# Mutating a minibinder against a helix-turn-helix protein

The target is a helix-turn-helix type 11 domain-containing protein from Methanosarcinales.

Target sequence: MNPTKSKILEALNEAAEPMSIGEIAKAIDVSWATAKTNILELSQDKLLNIKKFGKNWIIWVDASNETMETCSKYRR

Starting binder sequence: SKLKRRRVRIVIRQIKKIIKIMIEQISGKAKKQLKKILKKVEKIEKKFESSAISVKNAINALLKVLKEASKIVKDKDQKEVLNIMKKSAEKLQ

Computed backbone of the complex, before any changes:
Amino acid sequence: MNPTKSKILEALNEAAEPMSIGEIAKAIDVSWATAKTNILELSQDKLLNIKKFGKNWIIWVDASNETMETCSKYRR
Amino acid sequence: SKLKRRRVRIVIRQIKKIIKIMIEQISGKAKKQLKKILKKVEKIEKKFESSAISVKNAINALLKVLKEASKIVKDKDQKEVLNIMKKSAEKLQ
Repeated sequence: MNPTKSKILEALNEAAEPMSIGEIAKAIDVSWATAKTNILELSQDKLLNIKKFGKNWIIWVDASNETMETCSKYRR
Repeated sequence: SKLKRRRVRIVIRQIKKIIKIMIEQISGKAKKQLKKILKKVEKIEKKFESSAISVKNAINALLKVLKEASKIVKDKDQKEVLNIMKKSAEKLQ
């Protein structure tokens, strides 16, 4: 897992709440486009949820499944 | 357990944020109804953090609130997100 994807998962774990693409990009200091590309790739790998919510996309990690513990091994 | 309490806290925070976002996107009667639902979630959170209700009762209360919210919203994407949160809470039972 590349460093950007690891930072995205860390930001979502620390927030413990859904974030927008823009909020994630700001939190890890990357462009919106860079964040979006990596978020979509993580979603394809089923490591996070992404849904359109009005005019914005929201992103979060399911608190209840083993994916959160699995994501910890990807932090590095 | 400490792990289950942490996961329930996370689910409550996620539900709170989702409802706040829906309130911003919806107008009229549905907006007022969602504001009442947000107050219910905030009350559940307060009781949970003070240990005034059990983990089991907190989960059951959240499931009821999510069912109420699902009846209020008409947008397909909003209903789907509420269903995902319902399943997330059910996994913690």

All structures and binding outcomes here are computed predictions, with no experimental measurements behind them.

## 1. Ile10→Val and Ile21→Leu

In the binder's first helix, Ile10 rests against target Ala63 and Ile21 against target Phe53. With Ile10→Val and Ile21→Leu, the mutant is probably a better binder, and it becomes the working design.

Val10 touches target Ala16 as well as Ala63, Leu21 keeps Phe53, and binder Arg13 now meets Ala16. The smaller valine may let the helix settle closer, though either mutation could be responsible.

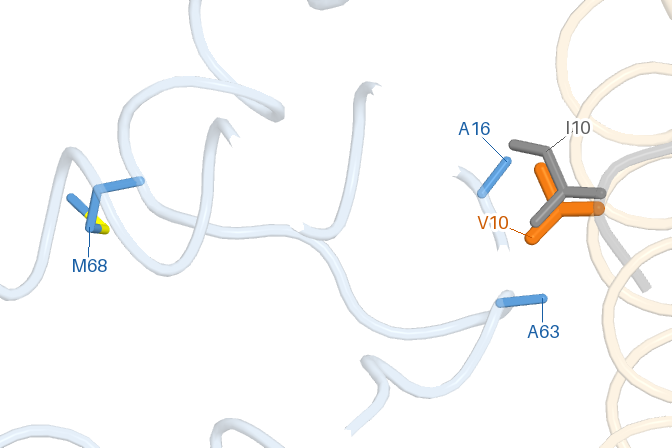
Ile10→Val beside target Ala16, Ala63 and Met68, with the old side chain gray, the new one orange and target residues blue. These views use one predicted model apiece and draw its polar contacts as dashes; the text goes by what most predictions agree on, which may be fewer bonds.

## 2. Lys17→Ala and Ile84→Arg

Binder Lys17 lies against target Glu17 and Pro18, while Ile84, in the fourth helix, covers target Lys51 and Trp60. Lys17→Ala with Ile84→Arg is predicted to weaken binding, so the working design stays.

Ala17 loses Pro18. Arg84 keeps Trp60 and hydrogen-bonds to target Asn49, but leaves Lys51. The new bond may not repay the lost nonpolar contact.

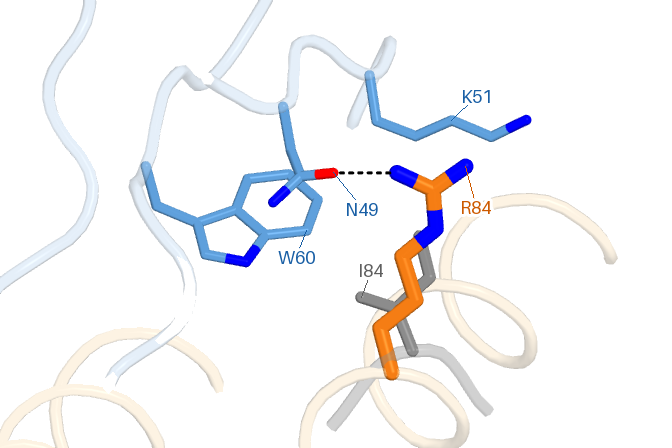
Ile84→Arg with target Asn49, Lys51 and Trp60.

## 3. Arg7→Leu, Val10→Ile and Gln14→Phe

Binder Arg7 hydrogen-bonds to the backbone of target Ala63 and Ser64. Val10 touches target Ala16 and Ala63, and Gln14 meets target Pro18 and bonds to the Val61 backbone. For Arg7→Leu, Val10→Ile and Gln14→Phe together, the prediction is much weaker binding, and none is kept.

Leu7 finds no stable partner, Ile10 only grazes Ala16, and Phe14 lies against target Pro18 and Trp60. Leucine and phenylalanine side chains cannot replace the backbone hydrogen bonds, a likely cost.

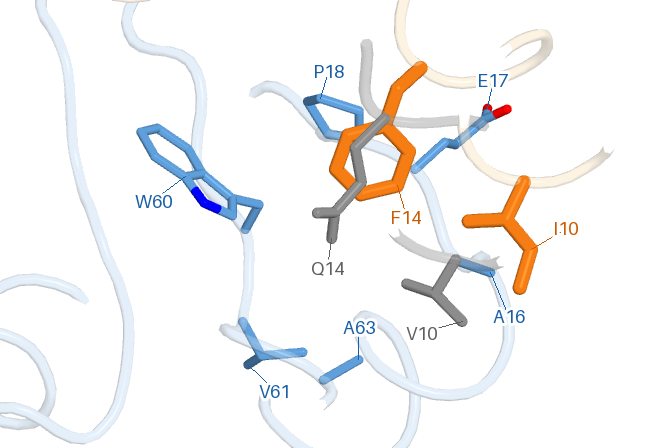
Gln14→Phe and Val10→Ile with target Ala16, Pro18, Trp60, Val61 and Ala63.

## 4. Arg7→Lys and Leu21→Tyr

Binder Arg7 bonds to the backbone of target Ala63 and Ser64, and Leu21 touches target Phe53. Introducing Arg7→Lys and Leu21→Tyr is expected to lower binding sharply, so both are dropped.

Lys7 touches Ser64 without the hydrogen bonds, suggesting that positive charge cannot substitute for arginine's broad guanidinium group. Tyr21 adds target Ile58, but its bulk may also be costly.

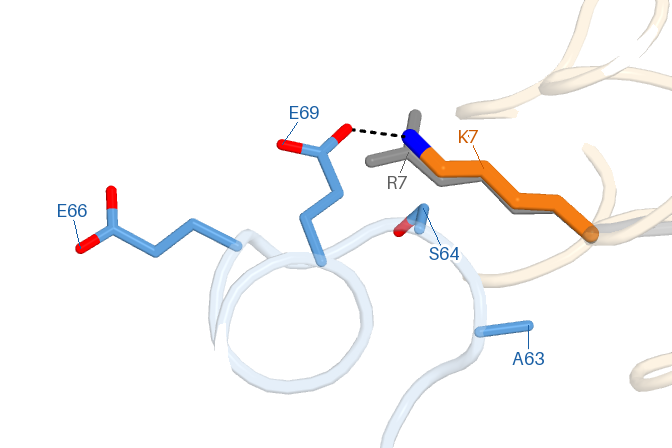
Arg7→Lys with target Ala63, Ser64, Glu66 and Glu69.

## 5. Val10→Leu and Gln25→Val

Binder Val10 sits against target Ala16 and Ala63, while Gln25 touches target Phe53 and bonds to its backbone. All told, the Val10→Leu, Gln25→Val mutant is predicted to bind far more weakly and is set aside.

No reliable bound arrangement emerges, so contacts cannot explain the result. Leucine may fit poorly between the alanines, or valine may be too short at position 25.

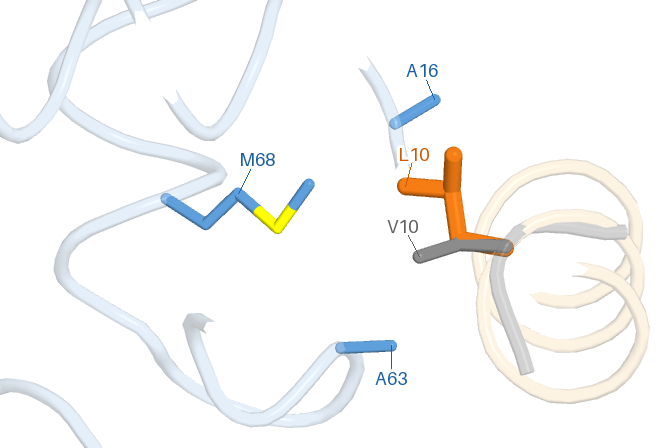
Val10→Leu with target Ala16, Ala63 and Met68.

## 6. Gln25→Leu and Gln78→His

Binder Gln25 bonds to the backbone of target Phe53, a residue that Gln78 only brushes from the fourth helix. With Gln25→Leu and Gln78→His, the binder holds the target more firmly in the model, and this becomes the working design.

Leu25 gives up the hydrogen bond but covers target Phe53 and Gly54, while His78 settles against Phe53. Binder Gln14 gains target Trp60, and Leu21 gains target Ile58. Enclosing the phenylalanine ring more fully plausibly outweighs the lost bond.

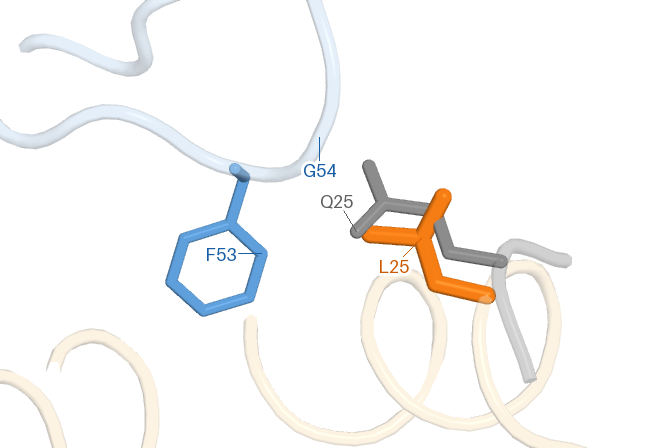
Gln25→Leu with target Phe53 and Gly54.

## 7. Leu25→Glu and Lys91→Ser

Binder Leu25 covers target Phe53 and Gly54, and Lys91 forms a salt bridge with target Asp62. Leu25→Glu with Lys91→Ser probably makes a much worse binder, and the working design stands.

The model cannot place this mutant with confidence. Putting a charge beside the aromatic ring and removing the salt bridge could each hurt.

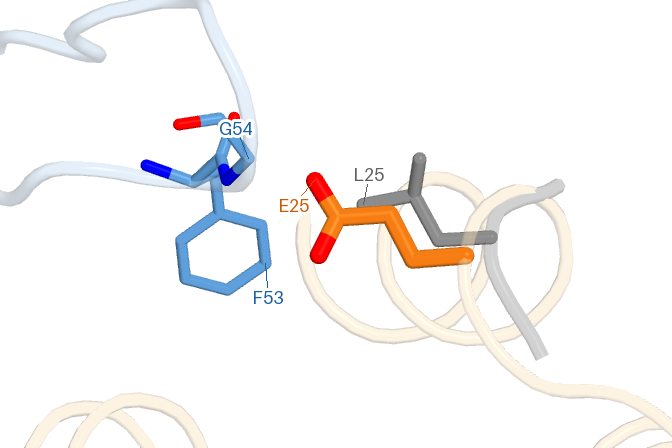
Leu25→Glu with target Phe53 and Gly54.

## 8. Val10→Ala and Met22→Lys

Binder Val10 touches target Ala63, and Met22 touches target Phe53. In the calculations, Val10→Ala with Met22→Lys weakens binding greatly, so neither is retained.

The bound position is uncertain. Alanine may leave a gap, and lysine brings charge into the nonpolar group around Phe53.

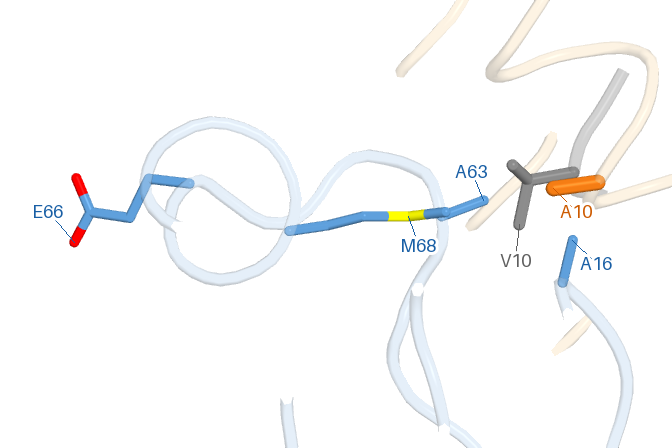
Val10→Ala with target Ala16, Ala63, Glu66 and Met68.

## 9. Arg9→Glu, Val11→Leu and Val65→Ala

Binder Val11 scarcely reaches target Ala63, while Arg9 and the third helix's Val65 have no lasting target contact. For Arg9→Glu, Val11→Leu and Val65→Ala, predicted binding improves, and all three enter the working design.

The longer Leu11 rests against Ala63, and binder Arg6 gains a hydrogen bond to the backbone of target Asn13. Glu9 and Ala65 remain uninvolved. Leucine's reach is the most visible explanation, but the other mutations could act indirectly.

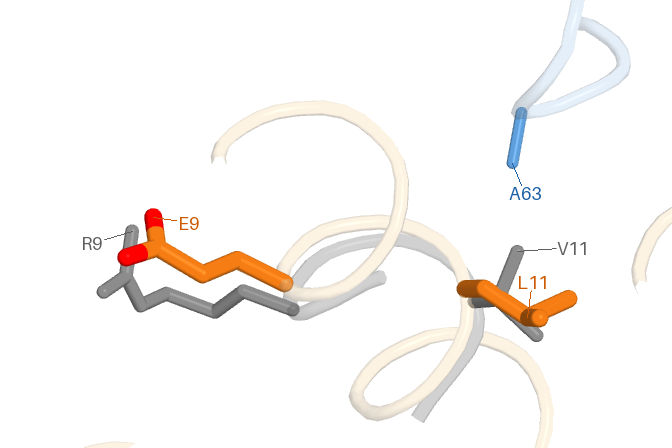
Val11→Leu and Arg9→Glu, shown with target Ala63.

## 10. Leu3→Arg, Arg13→Tyr and Gln14→Asp

Binder Leu3 touches target Thr67, and Arg13 touches target Ala16. Gln14 lies against target Pro18 and Trp60 while bonding to the Val61 backbone. Introducing Leu3→Arg, Arg13→Tyr and Gln14→Asp is expected to lower binding steeply, and the mutant is discarded.

There is no dependable complex to inspect. One suspect is Asp14, which is shorter than glutamine and cannot donate a side-chain hydrogen bond to a backbone carbonyl.

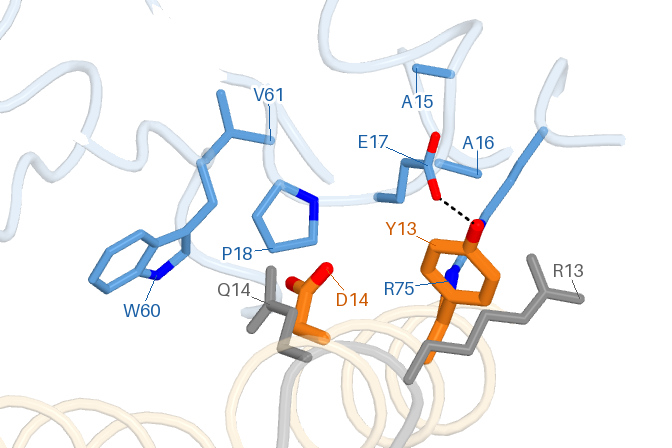
Gln14→Asp and Arg13→Tyr with target Ala16, Pro18, Trp60 and Val61.

## 11. Leu3→Lys and Lys17→Arg

Binder Leu3 meets target Thr67, and Lys17 meets target Pro18. Overall, the Leu3→Lys, Lys17→Arg mutant is predicted to bind more weakly, leaving the working design unchanged.

Lys3 shifts to target Glu69 without forming a salt bridge, and Arg17 keeps Pro18. Losing leucine's nonpolar contact may matter, but the contacts give no clear explanation.

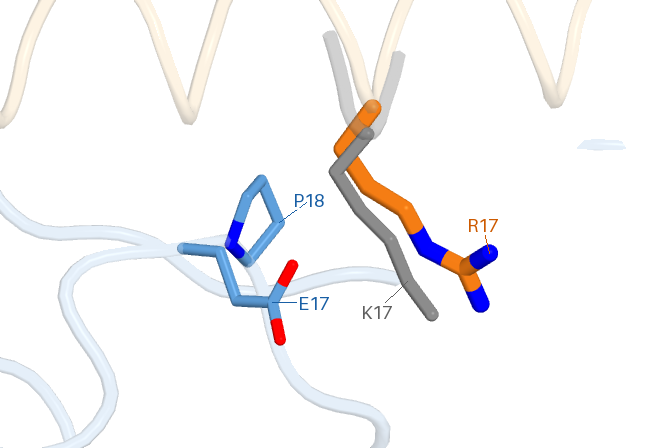
Lys17→Arg with target Glu17 and Pro18.

## 12. Leu21→Ala, Val81→Leu and Ile84→Val

Binder Leu21 touches target Phe53, Val81 touches target Lys51, Phe53 and Trp60, and Ile84 touches Lys51 and Trp60. With Leu21→Ala, Val81→Leu and Ile84→Val, the modelled binder holds the target far less firmly, so all are dropped.

Ala21 keeps Phe53 and Leu81 adds target Ile58, but Val84 loses Lys51 and binder Leu25 loses target Gly54. Extra bulk at 81, with less on either side, may upset the fit against the target's strands.

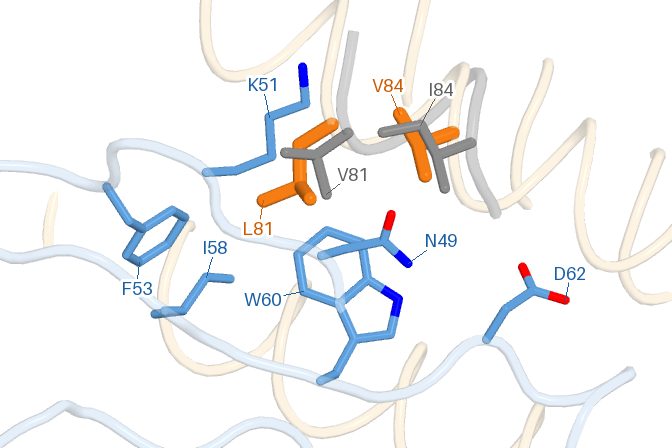
Val81→Leu and Ile84→Val with target Lys51, Phe53, Ile58 and Trp60.

## 13. Leu21→Tyr and Val81→Glu

Binder Leu21 and Val81 both meet target Phe53, with Val81 also touching target Lys51 and Trp60. The Leu21→Tyr, Val81→Glu mutant is probably a far worse binder and is not kept.

Tyr21 again reaches target Ile58. Glu81 touches Lys51 without a salt bridge, and both it and binder Ile84 lose Trp60. An unpaired charge here is probably costly, although tyrosine may share the blame.

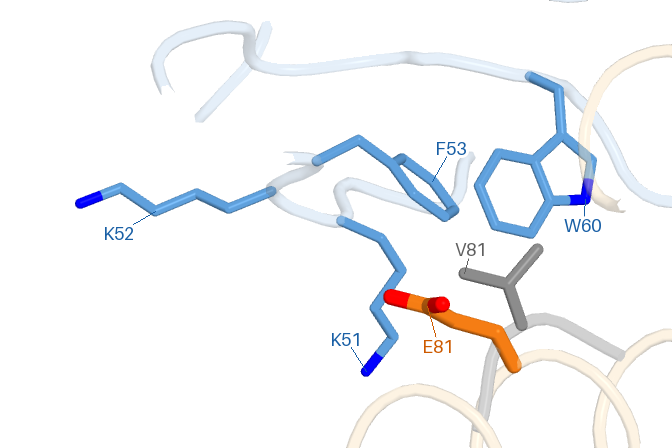
Val81→Glu with target Lys51, Phe53 and Trp60.

## 14. Arg7→Leu and Leu11→Tyr

Binder Arg7 lies along target Ala63, Ser64 and Glu66, bonding to the Ser64 backbone, while Leu11 touches Ala63. Arg7→Leu with Leu11→Tyr is computed to weaken binding severely, and the working design stays.

Leu7 moves to target Met68 and Glu69, giving up the hydrogen bond. Tyr11 keeps Ala63, but binder Val10 loses it. Missing arginine and crowding by tyrosine are both plausible causes.

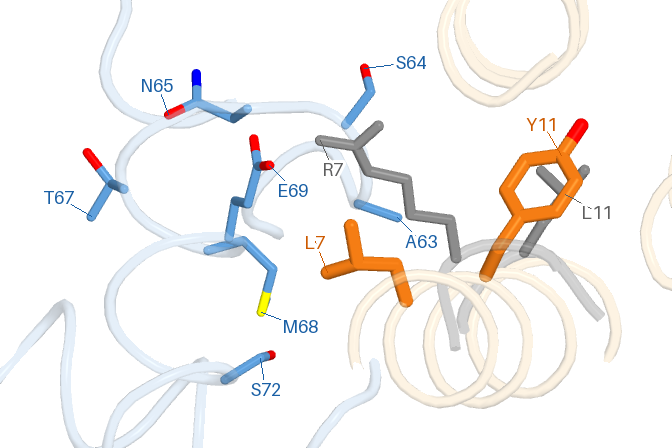
Arg7→Leu and Leu11→Tyr with target Ala63, Ser64, Met68 and Glu69.

## 15. Gln14→Asn and Leu92→Gln

Binder Gln14 touches target Pro18 and Trp60 and bonds to the Val61 backbone, while Leu92 rests on target Ser64. For Gln14→Asn with Leu92→Gln, the prediction is much weaker binding, so both are abandoned.

Asn14 preserves the hydrogen bond but loses Pro18 and Trp60, and Gln92 only skims Ser64. Binder Leu11 also loses target Ala63. Glutamine's length at 14 may matter alongside its amide.

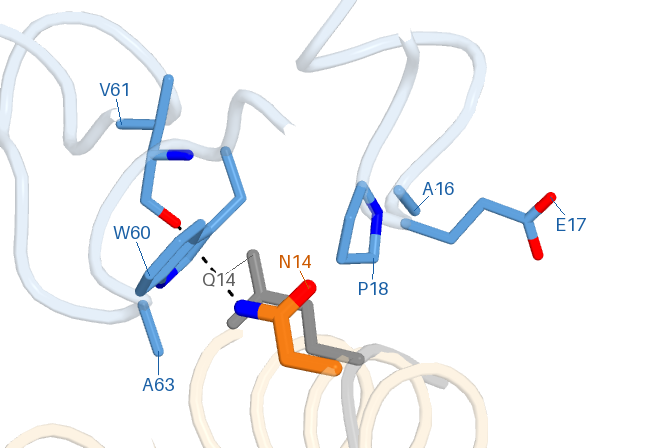
Gln14→Asn with target Pro18, Trp60 and Val61.

## 16. Leu11→Phe and Arg13→Leu

Binder Leu11 touches target Ala63, and Arg13 touches target Ala16. Introducing Leu11→Phe and Arg13→Leu is expected to lower binding, and the working design is retained.

Both replacements keep those partners, but binder Val10 loses Ala63 and Gln14 loses target Trp60. As with tyrosine, a ring at 11 may push its neighbors away.

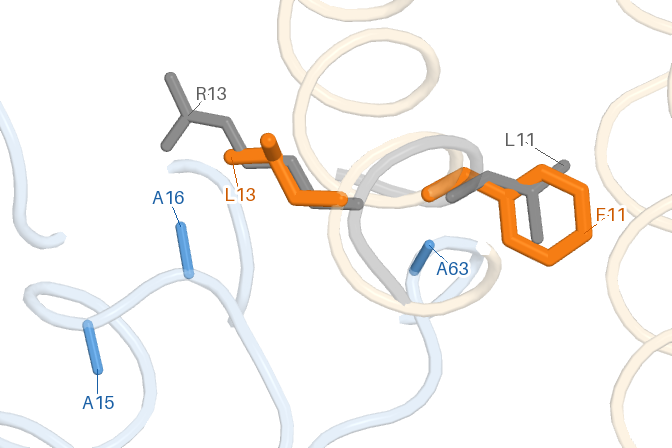
Arg13→Leu and Leu11→Phe with target Ala15, Ala16 and Ala63.

## 17. Arg6→Leu and Leu25→Met

Binder Arg6 bonds to the backbone of target Asn13 and forms a salt bridge with target Glu66. Leu25 covers target Phe53 and Gly54. On balance, the Arg6→Leu, Leu25→Met mutant is predicted to bind about as well, and the working design stays.

Leu6 makes no lasting contact, while Met25 keeps both of leucine's partners. Arg6 seems dispensable and methionine acceptable, unless their effects cancel.

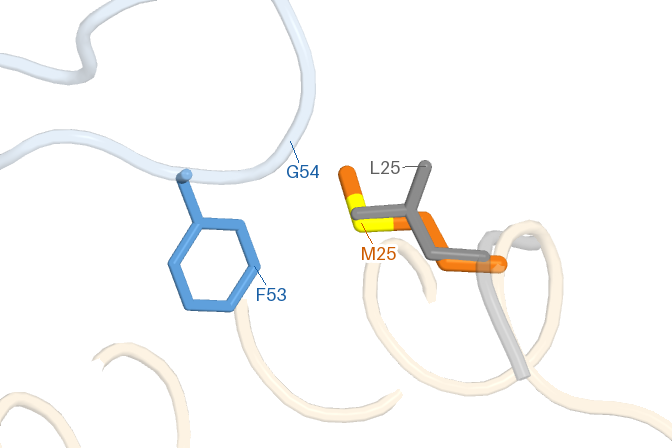
Leu25→Met with target Phe53 and Gly54.

## 18. Asp77→Asn and Val81→Ala

Binder Asp77 just brushes target Lys52, and Val81 touches target Lys51, Phe53 and Trp60. With Asp77→Asn and Val81→Ala, the binder is predicted to hold the target more firmly, making this the working design.

Asn77 rests against Lys52, and Ala81 keeps only Phe53. Binder Ile18, Leu21 and Ile84 gain target Phe53, Ile58 and Asn49, respectively. A smaller residue at 81 may let its neighbors approach, though its effect cannot be separated from Asn77's.

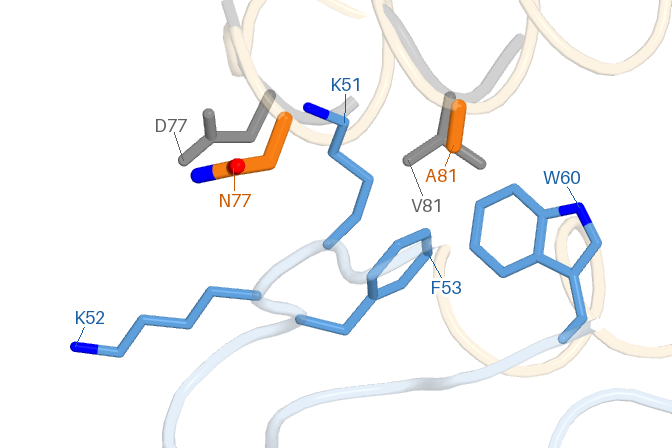
Val81→Ala and Asp77→Asn with target Lys51, Lys52, Phe53 and Trp60.

## 19. Ile18→Val and Glu80→Phe

Binder Ile18 spans target Pro18 and Phe53, and Glu80 forms a salt bridge with target Lys51. Ile18→Val with Glu80→Phe probably gives a worse binder, so neither is kept.

The shorter Val18 loses Pro18, and Phe80 touches Lys51 but cannot pair with its charge. Either loss could explain the decline.

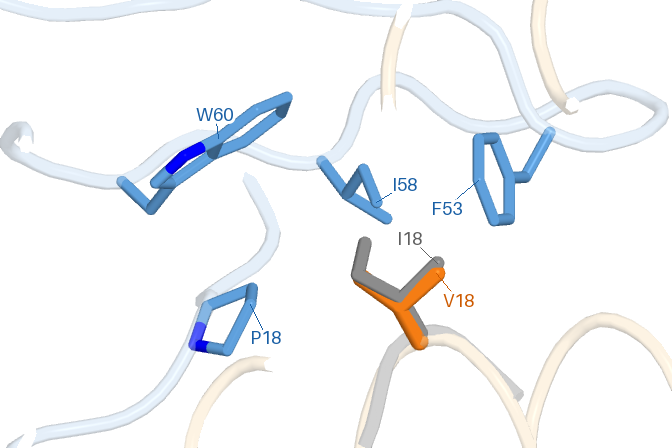
Ile18→Val with target Pro18, Phe53, Ile58 and Trp60.

## The final design

Mutant 18 is the best overall, with a confidently modelled interface and far better predicted binding than the start. It carries Arg9→Glu, Ile10→Val, Val11→Leu, Ile21→Leu, Gln25→Leu, Val65→Ala, Asp77→Asn, Gln78→His and Val81→Ala.

Final binder sequence: SKLKRRRVEVLIRQIKKIIKLMIELISGKAKKQLKKILKKVEKIEKKFESSAISVKNAINALLKALKEASKIVKDKNHKEALNIMKKSAEKLQ

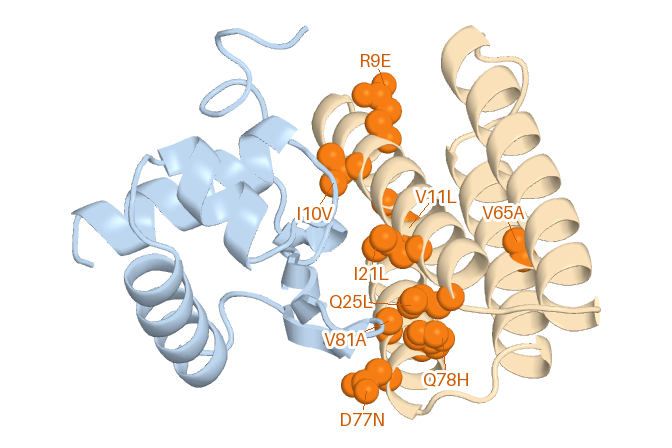
The final complex, with the target pale blue, the binder pale orange and side chains that differ from the start as orange spheres.

## What this target wants

Because mutations come in groups, each positional preference is an inference. The predictions favor a close, largely nonpolar fit around target Phe53, supplied by binder Ile18, Leu21, Met22, Leu25, His78 and a small Ala81. Methionine also appears acceptable at 25. Binder Ile84 and Met85 cover target Trp60, while Val10 and Leu11 provide modest aliphatic side chains against target Ala63.

They also favor polar side chains long enough to reach the target's backbone: binder Arg7 to target Ser64 and Glu66, and binder Gln14 to target Val61. The design retains salt bridges from binder Glu80 to target Lys51 and from binder Lys91 to target Asp62.

In the binder, the predictions argue against replacing Arg7 or Gln14, placing aromatic rings at 11 or 21, shortening Lys17, Ile18 or Ile84, and introducing charge at 22, 25 or 81.